# Substitutions in a minibinder against a bacterial GatB/YqeY domain-containing protein

A methionine lies at the heart of the binding site on this bacterial GatB/YqeY domain-containing protein, among valines and leucines that form a hydrophobic patch edged by arginine and lysine. All structures and binding outcomes described here are computed predictions, not measurements.

Target sequence: MSISERIQQDVVAAMKQGDRERLQTLRMILSQLQLARKEAGGELAEEQEVKVLAAEKKRRRQAADGFRQGGREESALREEAEMELIDGYLPGGLDERELAALVEEGVAASGAEGIQDMGKAMSAVMALVAGRADGKEVSDLVRKRLTGG

Starting binder, 78 residues: SEILEALEGNDLEAFIKAVEKASREQKAAGMSSEEIIFNASDSIEAFEEYSEDKVFGEEAQDETMESVGDFLEDMMAQ

Structure prediction before any mutation:
Amino acid sequence: MSISERIQQDVVAAMKQGDRERLQTLRMILSQLQLARKEAGGELAEEQEVKVLAAEKKRRRQAADGFRQGGREESALREEAEMELIDGYLPGGLDERELAALVEEGVAASGAEGIQDMGKAMSAVMALVAGRADGKEVSDLVRKRLTGG
Amino acid sequence: SEILEALEGNDLEAFIKAVEKASREQKAAGMSSEEIIFNASDSIEAFEEYSEDKVFGEEAQDETMESVGDFLEDMMAQ
Repeated sequence: MSISERIQQDVVAAMKQGDRERLQTLRMILSQLQLARKEAGGELAEEQEVKVLAAEKKRRRQAADGFRQGGREESALREEAEMELIDGYLPGGLDERELAALVEEGVAASGAEGIQDMGKAMSAVMALVAGRADGKEVSDLVRKRLTGG
Repeated sequence: SEILEALEGNDLEAFIKAVEKASREQKAAGMSSEEIIFNASDSIEAFEEYSEDKVFGEEAQDETMESVGDFLEDMMAQ
């Protein structure tokens, strides 16, 4: 069952349960998936679906950080609750060996040779990771790979 | 549309029937289940905005959402 199909079922479940907050969040995700399909001109592969969800998670993280910086803890917690809901649809997290393998693959594919190519390397690696690992953890590993240490 | 008319007339049964009819027509026209579900949930959102301080209480809104949800579940299984 695809991520989109799981979300469809959960929209219906949220309606039957009267869960308006969950329904609102799921509808937003479904809308983003529909937009991505129009831009791609057809159905999405799972990796493309994961990228859409990862982008939404990233937006929520950035909003939560901004709310906390402005002293708005309750708003930040709401954003984080939505991130956790999105996490439920993403593939399981990467273990240390899996993440290291993707970092190596992404750095090699990017052609990055040193820290001056950090942006290029991060773009390639984040595409492979697709939201299955923390961005800070990924950046730390990419930096180590590019600098040998 | 029949959905808009039901909302303006504060007719809950007509609203549910209109959403169900639209969903069946969309399915017959080849619309994906995802789009049909989104459209139905959008109609529910519009219904709840319209009735927020109006004729329909929270219990009636919950029952309406559940009824449409049950319909969508049955339609997807068929």

Binder helix 3 initially covers target Gln8, Val11, Arg27 and Leu30, while helix 4 lies against target Val12, Met15, Lys16 and Arg20. Each design modifies the incumbent, meaning the best binder so far.

## Glu66Ser and Val68Met

Glu66Ser and Val68Met on the binder leave predicted binding level with the starting sequence. Ser66 still rests on target Lys16 and adds a hydrogen bond to its backbone, while Met68 meets target Met15 much as valine does. Binder Ser41 gains packing against target Met15, but Glu48 loses its packing against target Arg20. Neither substitution is kept.

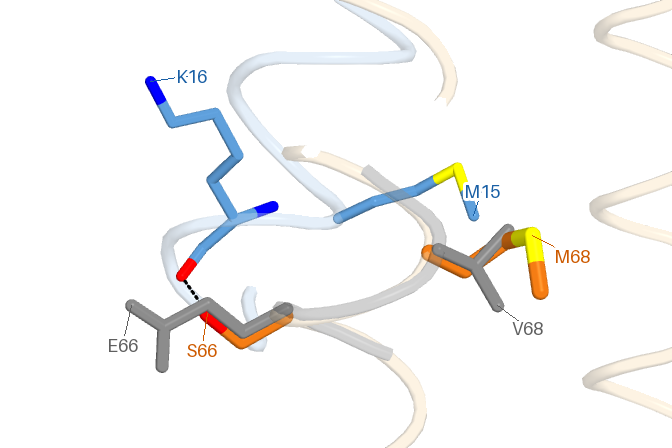
Glu66Ser and Val68Met beside target Met15 and Lys16, with old side chains gray, new ones orange and target residues blue. Only one of the repeated predictions is pictured each time, with dashes for its possible hydrogen bonds; a bond that most other predictions lack is treated as absent in the text.

## Phe38Leu and Asp42Asn

The effect of Phe38Leu and Asp42Asn on predicted binding is favorable. Leu38 preserves the ring's contacts with target Arg27, Leu30 and Ser31 and also reaches Gln34. Asn42 replaces a salt bridge to target Arg27 with a hydrogen bond, and binder Ser33 and Glu34 gain hydrogen bonds to target Gln8 and Ser4, respectively. The smaller leucine may seat helix 3 better, although its effect is not isolated. This design becomes the incumbent.

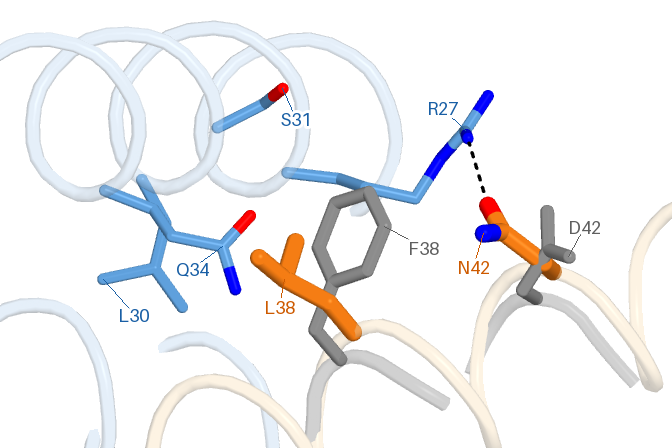
Phe38Leu and Asp42Asn with target Arg27, Leu30, Ser31 and Gln34.

## Asp62Pro, Glu66Val, Val68Met and Met76Trp

The Asp62Pro, Glu66Val, Val68Met and Met76Trp variant looks, as modelled, like a far worse binder than the incumbent. Pro62 forfeits the salt bridge to target Arg20, Val66 only grazes target Lys16, and Trp76 loses methionine's contact with target Val12. Met68 does settle against target Met15. Proline, lacking a backbone amide hydrogen, may also disturb helix 4. The set is discarded.

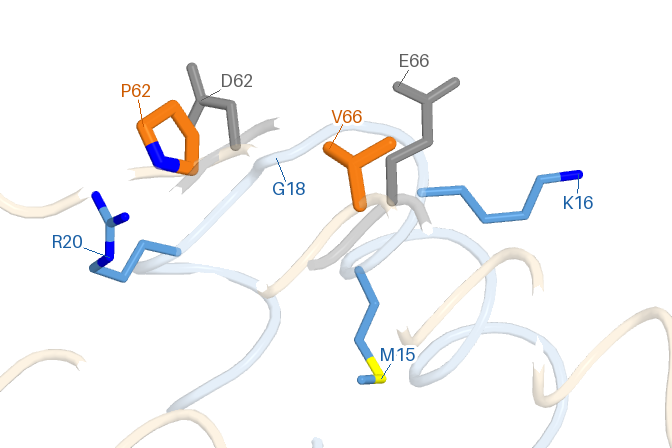
Glu66Val and Asp62Pro near target Met15, Lys16, Gly18 and Arg20.

## Ser33Asn and Asn42Asp

Carrying Ser33Asn and Asn42Asp, the binder is predicted to bind like the incumbent, which stays. Asp42 restores the salt bridge to target Arg27, while Asn33 gives up the hydrogen bond to target Gln8. Either these changes offset each other or charge at position 42 matters little.

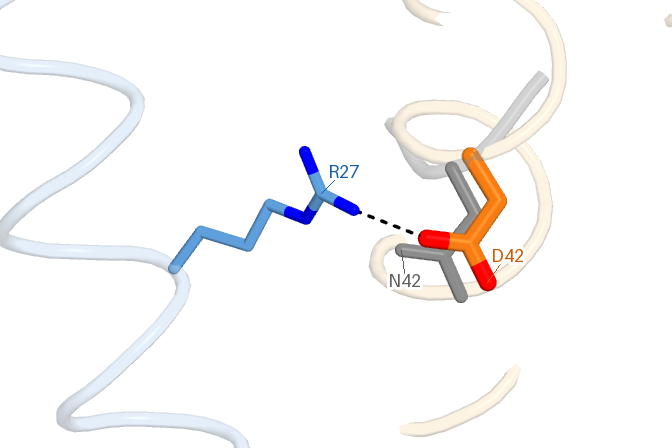
Asn42Asp facing target Arg27.

## Ser33Asp, Asn42Glu, Met65Ile and Glu66Arg

Ser33Asp, Asn42Glu, Met65Ile and Glu66Arg leave computed binding flat against the incumbent. Asp33 and Glu42 lose the hydrogen bonds to target Gln8 and Arg27, suggesting that neither bond is essential. Ile65 holds target Met15 and Arg20 but lacks methionine's reach to Gly18 and Leu23. Arg66 remains against target Lys16, and binder Gln61 picks up target Arg20. Nothing is carried forward.

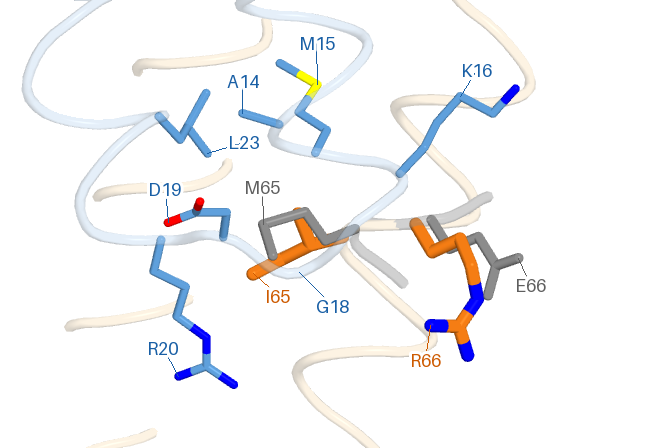
Met65Ile and Glu66Arg with target residues including Met15, Lys16, Arg20 and Leu23.

## Glu45Ala and Glu66Arg

The effect of Glu45Ala and Glu66Arg on modelled binding is favorable. Ala45 surrenders a salt bridge to target Arg27. Arg66 keeps its packing against target Lys16, hydrogen bonds to that residue's backbone, and forms a backbone-to-backbone hydrogen bond with target Met15. Arg66 lacks these bonds in the preceding design, so they seem to depend on context, perhaps including the smaller, helix-favoring alanine. Both substitutions enter the incumbent.

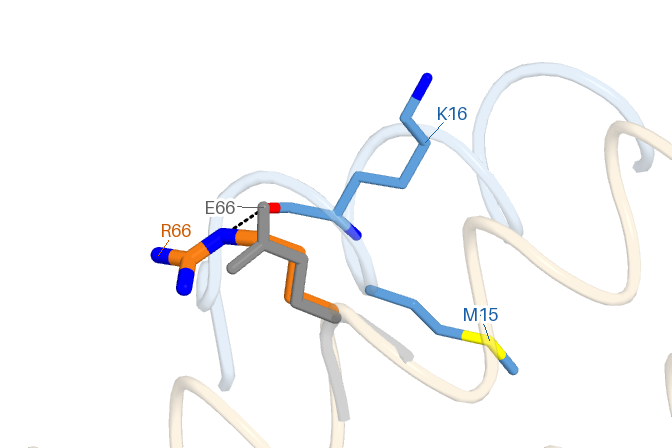
Glu66Arg beside target Met15 and Lys16.

## Glu34Val and Leu38Phe

The Glu34Val and Leu38Phe variant looks like a worse binder than the incumbent in the prediction. Val34 lies against target Ser4 and Gln8, with a backbone hydrogen bond to the latter, but loses the salt bridge to target Arg37 and the packing against target Leu30 and Gln34. Phe38 touches the same residues as leucine, so its bulk adds no partner. The pair is dropped.

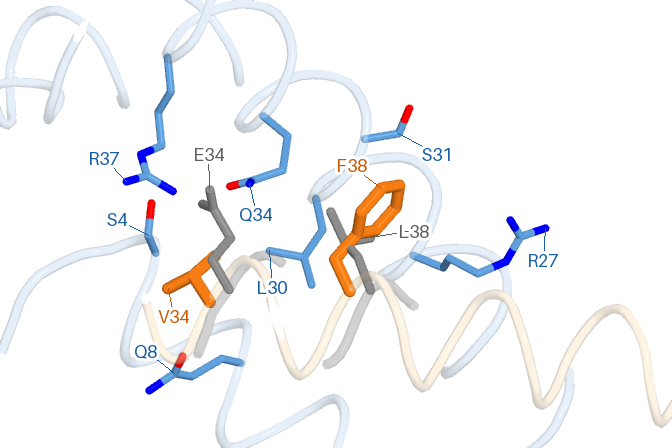
Glu34Val and Leu38Phe with target residues including Ser4, Gln8, Leu30, Gln34 and Arg37.

## Ile37Met and Arg66Lys

Carrying Ile37Met and Arg66Lys, the binder is expected to bind about as well as the incumbent. Met37 retains target Gln8, Val11 and Val12 and extends to Leu30. Lys66 stays against target Lys16 without arginine's hydrogen bonds to the target backbone. Added packing may balance the lost bonds, and the incumbent stands.

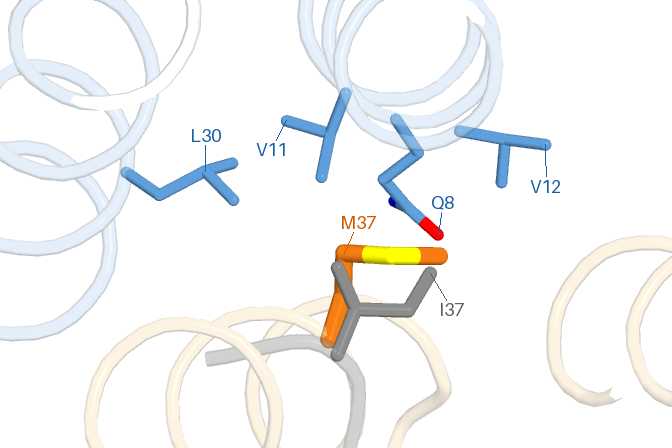
Ile37Met among target Gln8, Val11, Val12 and Leu30.

## Leu38Val and Gly69Ser

Leu38Val and Gly69Ser send predicted binding far below the incumbent's and are not kept. The binder cannot be placed reliably, leaving no new contacts to interpret. In the incumbent, Leu38 covers target Leu30, Ser31 and Gln34, and Gly69 skims target Val12, Met15 and Lys16. Valine may be too short for the first site, or serine may crowd the second.

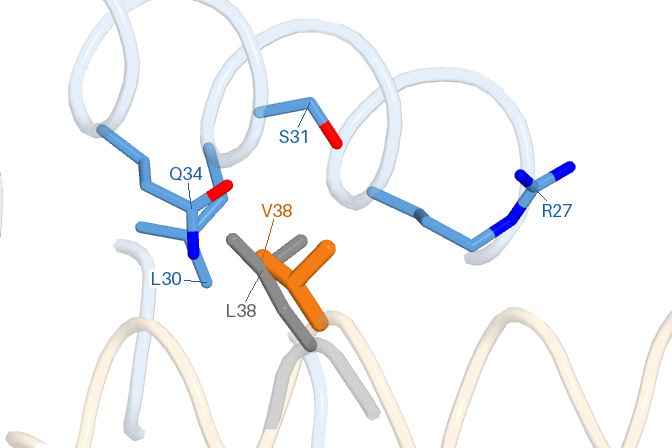
Leu38Val with target Arg27, Leu30, Ser31 and Gln34.

## Ile37Met and Leu72Ile

The effect of Ile37Met and Leu72Ile on computed binding is strongly detrimental. Met37 keeps isoleucine's partners, whereas Ile72 loses target Met15 and scarcely reaches Val12. Because Ile37Met is tolerated alongside Arg66Lys, Leu72Ile is the likelier cause: branching nearer the backbone may fit this hydrophobic patch poorly. The incumbent is unchanged.

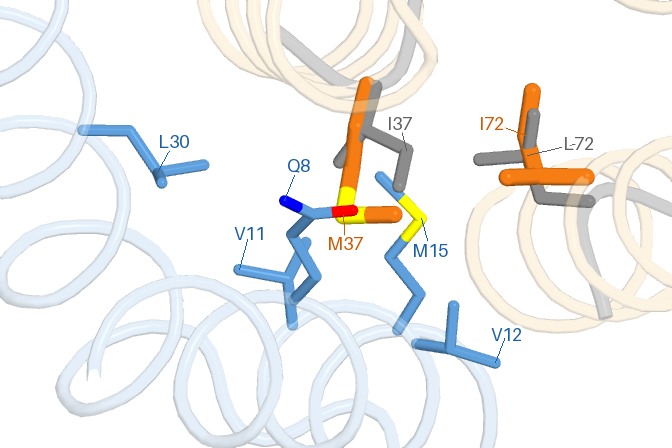
Ile37Met and Leu72Ile with target Gln8, Val11, Val12, Met15 and Leu30.

## Ser41Glu and Asn42Tyr

The Ser41Glu and Asn42Tyr variant is modelled as a much worse binder than the incumbent and is set aside. Glu41 gains a salt bridge to target Arg27 and touches Leu23, but Tyr42 makes no lasting contact. On helix 4, Gln61 and Arg66 lose their hydrogen bonds to target Arg20 and Met15, respectively. Extra bulk on helix 3 may therefore shift the whole binder.

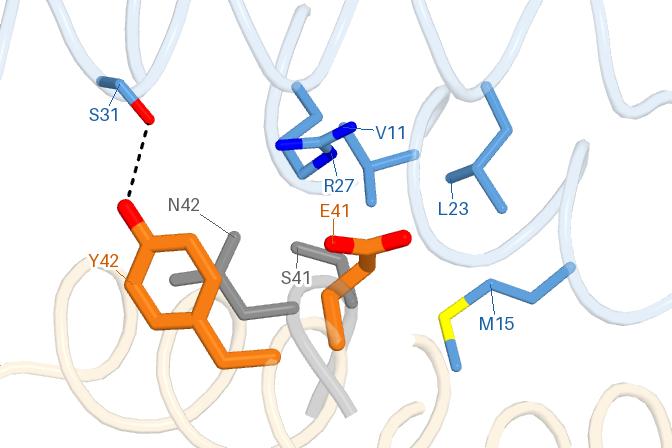
Ser41Glu and Asn42Tyr near target Val11, Met15, Leu23, Arg27 and Ser31.

## Glu35Arg and Gly69Lys

Carrying Glu35Arg and Gly69Lys, the binder is predicted to bind far worse than the incumbent, which remains. No dependable bound arrangement emerges. Both original residues touch the target only lightly, but lysine may not fit where glycine passes target Val12, Met15 and Lys16. Added positive charge could also be unwelcome at this basic site.

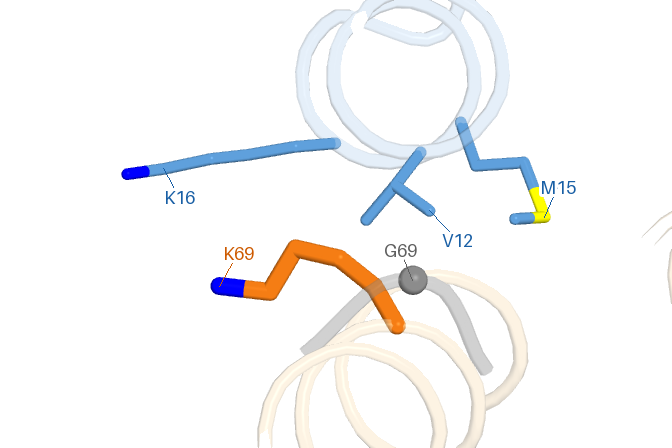
Gly69Lys with target Val12, Met15 and Lys16.

## Ile37Thr, Glu58Asp, Asp62Asn and Met65Ile

Ile37Thr, Glu58Asp, Asp62Asn and Met65Ile raise predicted binding above the incumbent's. Thr37, which offers both a hydroxyl and a methyl group, hydrogen bonds to target Gln8, keeps Val11 and trades Val12 for Leu30. The salt bridge to target Arg20 moves from binder position 62 to Asp58, and Ile65 still covers target Met15 and Arg20. The gain comes despite binder Glu34 losing its salt bridge to target Arg37 and approaching the like-charged Glu5. All four are carried forward, with none individually credited.

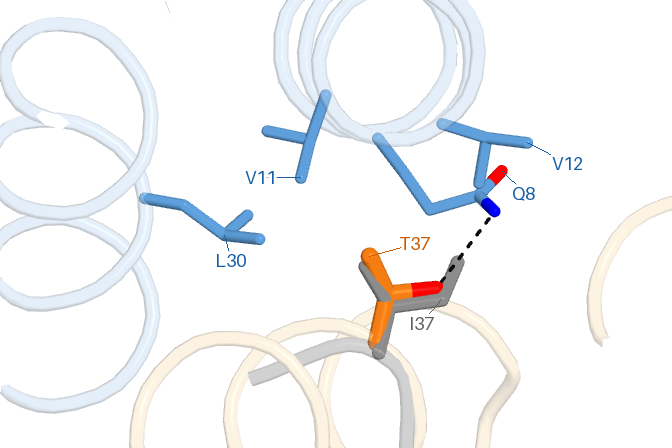
Ile37Thr among target Gln8, Val11, Val12 and Leu30.

## Leu38Phe and Gln61Tyr

The effect of Leu38Phe and Gln61Tyr on modelled binding is severely detrimental. Phe38 adds contact with target Arg27. Tyr61 leans on target Arg20 without glutamine's hydrogen bond, and binder Ile65 loses that arginine. The aromatic rings may hinder close seating of the helices, and neither is retained.

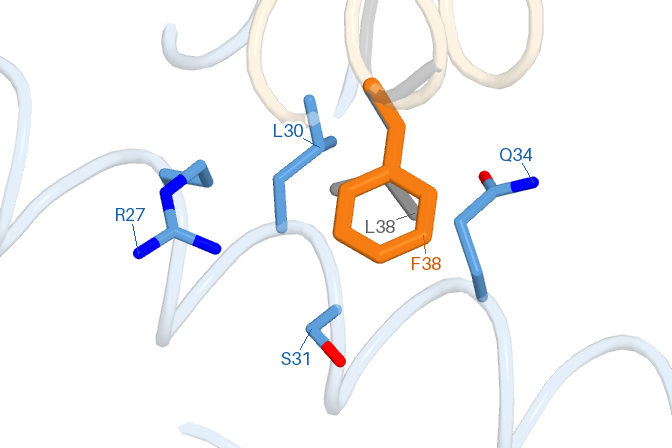
Leu38Phe beside target Arg27, Leu30, Ser31 and Gln34.

## Ser33Thr, Glu34Ser, Asn42Asp and Ala45Gln

The Ser33Thr, Glu34Ser, Asn42Asp and Ala45Gln variant looks, as computed, like a worse binder than the incumbent. Target Arg27 gains a salt bridge from Asp42 and a hydrogen bond from Gln45, while Thr33 stays peripheral. The short Ser34, however, largely withdraws from target Ser4, Gln8 and Leu30. That lost packing may outweigh the polar gains, and the set is dropped.

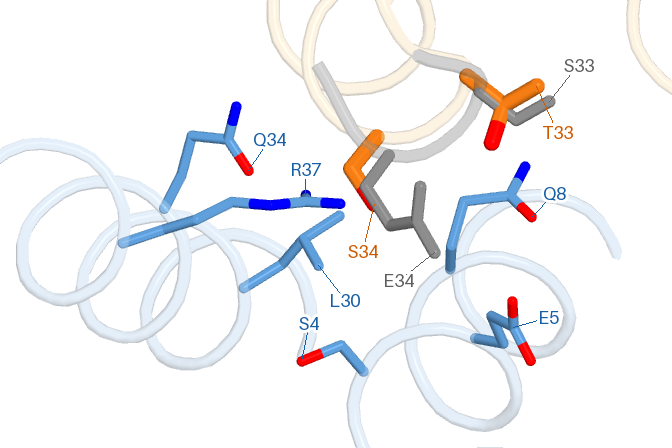
Glu34Ser and Ser33Thr with target Ser4, Glu5, Gln8, Leu30, Gln34 and Arg37.

## Leu38Tyr, Ser41Phe, Gly69Val and Glu73His

Carrying Leu38Tyr, Ser41Phe, Gly69Val and Glu73His, the binder is expected to bind far worse than the incumbent. Its placement is too uncertain to yield contacts. Enlarging positions 38, 41 and 69 plausibly crowds the interface, and histidine is a poor replacement for glutamate in the salt bridge to target Lys16. None is adopted.

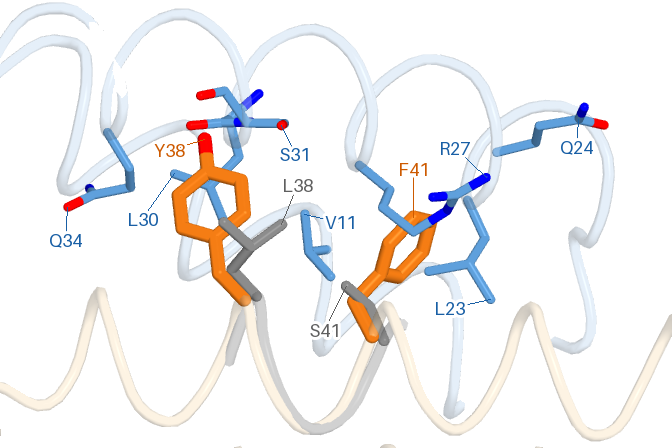
Leu38Tyr and Ser41Phe laid onto the incumbent's pose, with target residues including Val11, Leu23, Arg27 and Leu30.

## Glu34Asn, Ser41Trp, Gln61Tyr and Glu73Gln

Glu34Asn, Ser41Trp, Gln61Tyr and Glu73Gln bring predicted binding down sharply against the incumbent, which is retained. Again no trustworthy complex is obtained. Tryptophan may overfill the space Ser41 occupies against target Arg27, while Tyr61 and Gln73 would probably weaken the polar links to target Arg20 and Lys16.

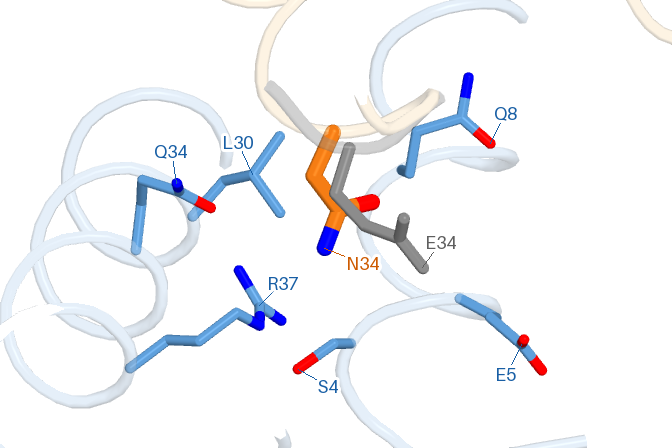
Glu34Asn with target Ser4, Glu5, Gln8, Leu30, Gln34 and Arg37.

## Glu59Lys and Asp70His

The effect of Glu59Lys and Asp70His on computed binding is neutral. Position 59 has no persistent target contact with either charge. His70 packs against target Lys16, which aspartate only brushes, and binder Arg66 gains target Gly18. These additions at the rim appear to count for little and are not carried forward.

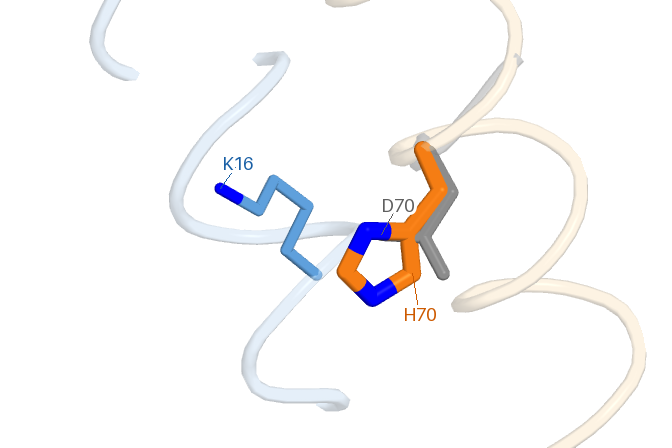
Asp70His beside target Lys16.

## What the target wants from a binder

The best design combines Ile37Thr, Phe38Leu, Asp42Asn, Glu45Ala, Glu58Asp, Asp62Asn, Met65Ile and Glu66Arg. It is predicted to bind far better than the starting sequence, through a confidently modelled interface.

Final sequence: SEILEALEGNDLEAFIKAVEKASREQKAAGMSSEEITLNASNSIAAFEEYSEDKVFGDEAQNETIRSVGDFLEDMMAQ

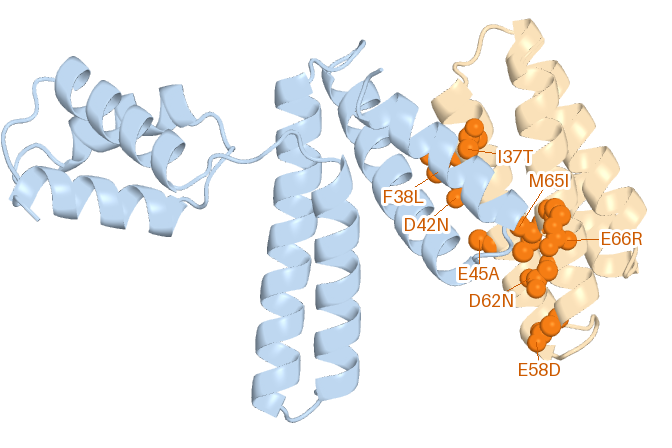
The final complex, with the target pale blue, the binder pale orange and side chains that differ from the start as orange spheres.

On binder helix 3, the predictions favor moderate size: threonine at 37 to bond with target Gln8 while packing against Val11 and Leu30, and leucine at 38 over target Leu30, Ser31 and Gln34. Position 34 appears to benefit from glutamate's reach. Target Arg27 needs no salt bridge, being served by binder Ser41, Asn42 and Ala45.

On helix 4, they favor hydrophobic cover for target Met15 from Ile65 and Leu72, assisted by Ile44 of helix 3. Polar partners surround this core: binder Glu48, Asp58 and Gln61 engage target Arg20, Glu73 pairs with target Lys16, and Arg66 bonds to that lysine's backbone.

The predictions disfavor designs that enlarge Ser41 or Gly69, place an aromatic residue or valine at 38, or introduce isoleucine at 72 or proline at 62. Each of these changes arrives with others, so its individual cost is inferred. Overall, close fit of both helices appears to matter more than additional salt bridges.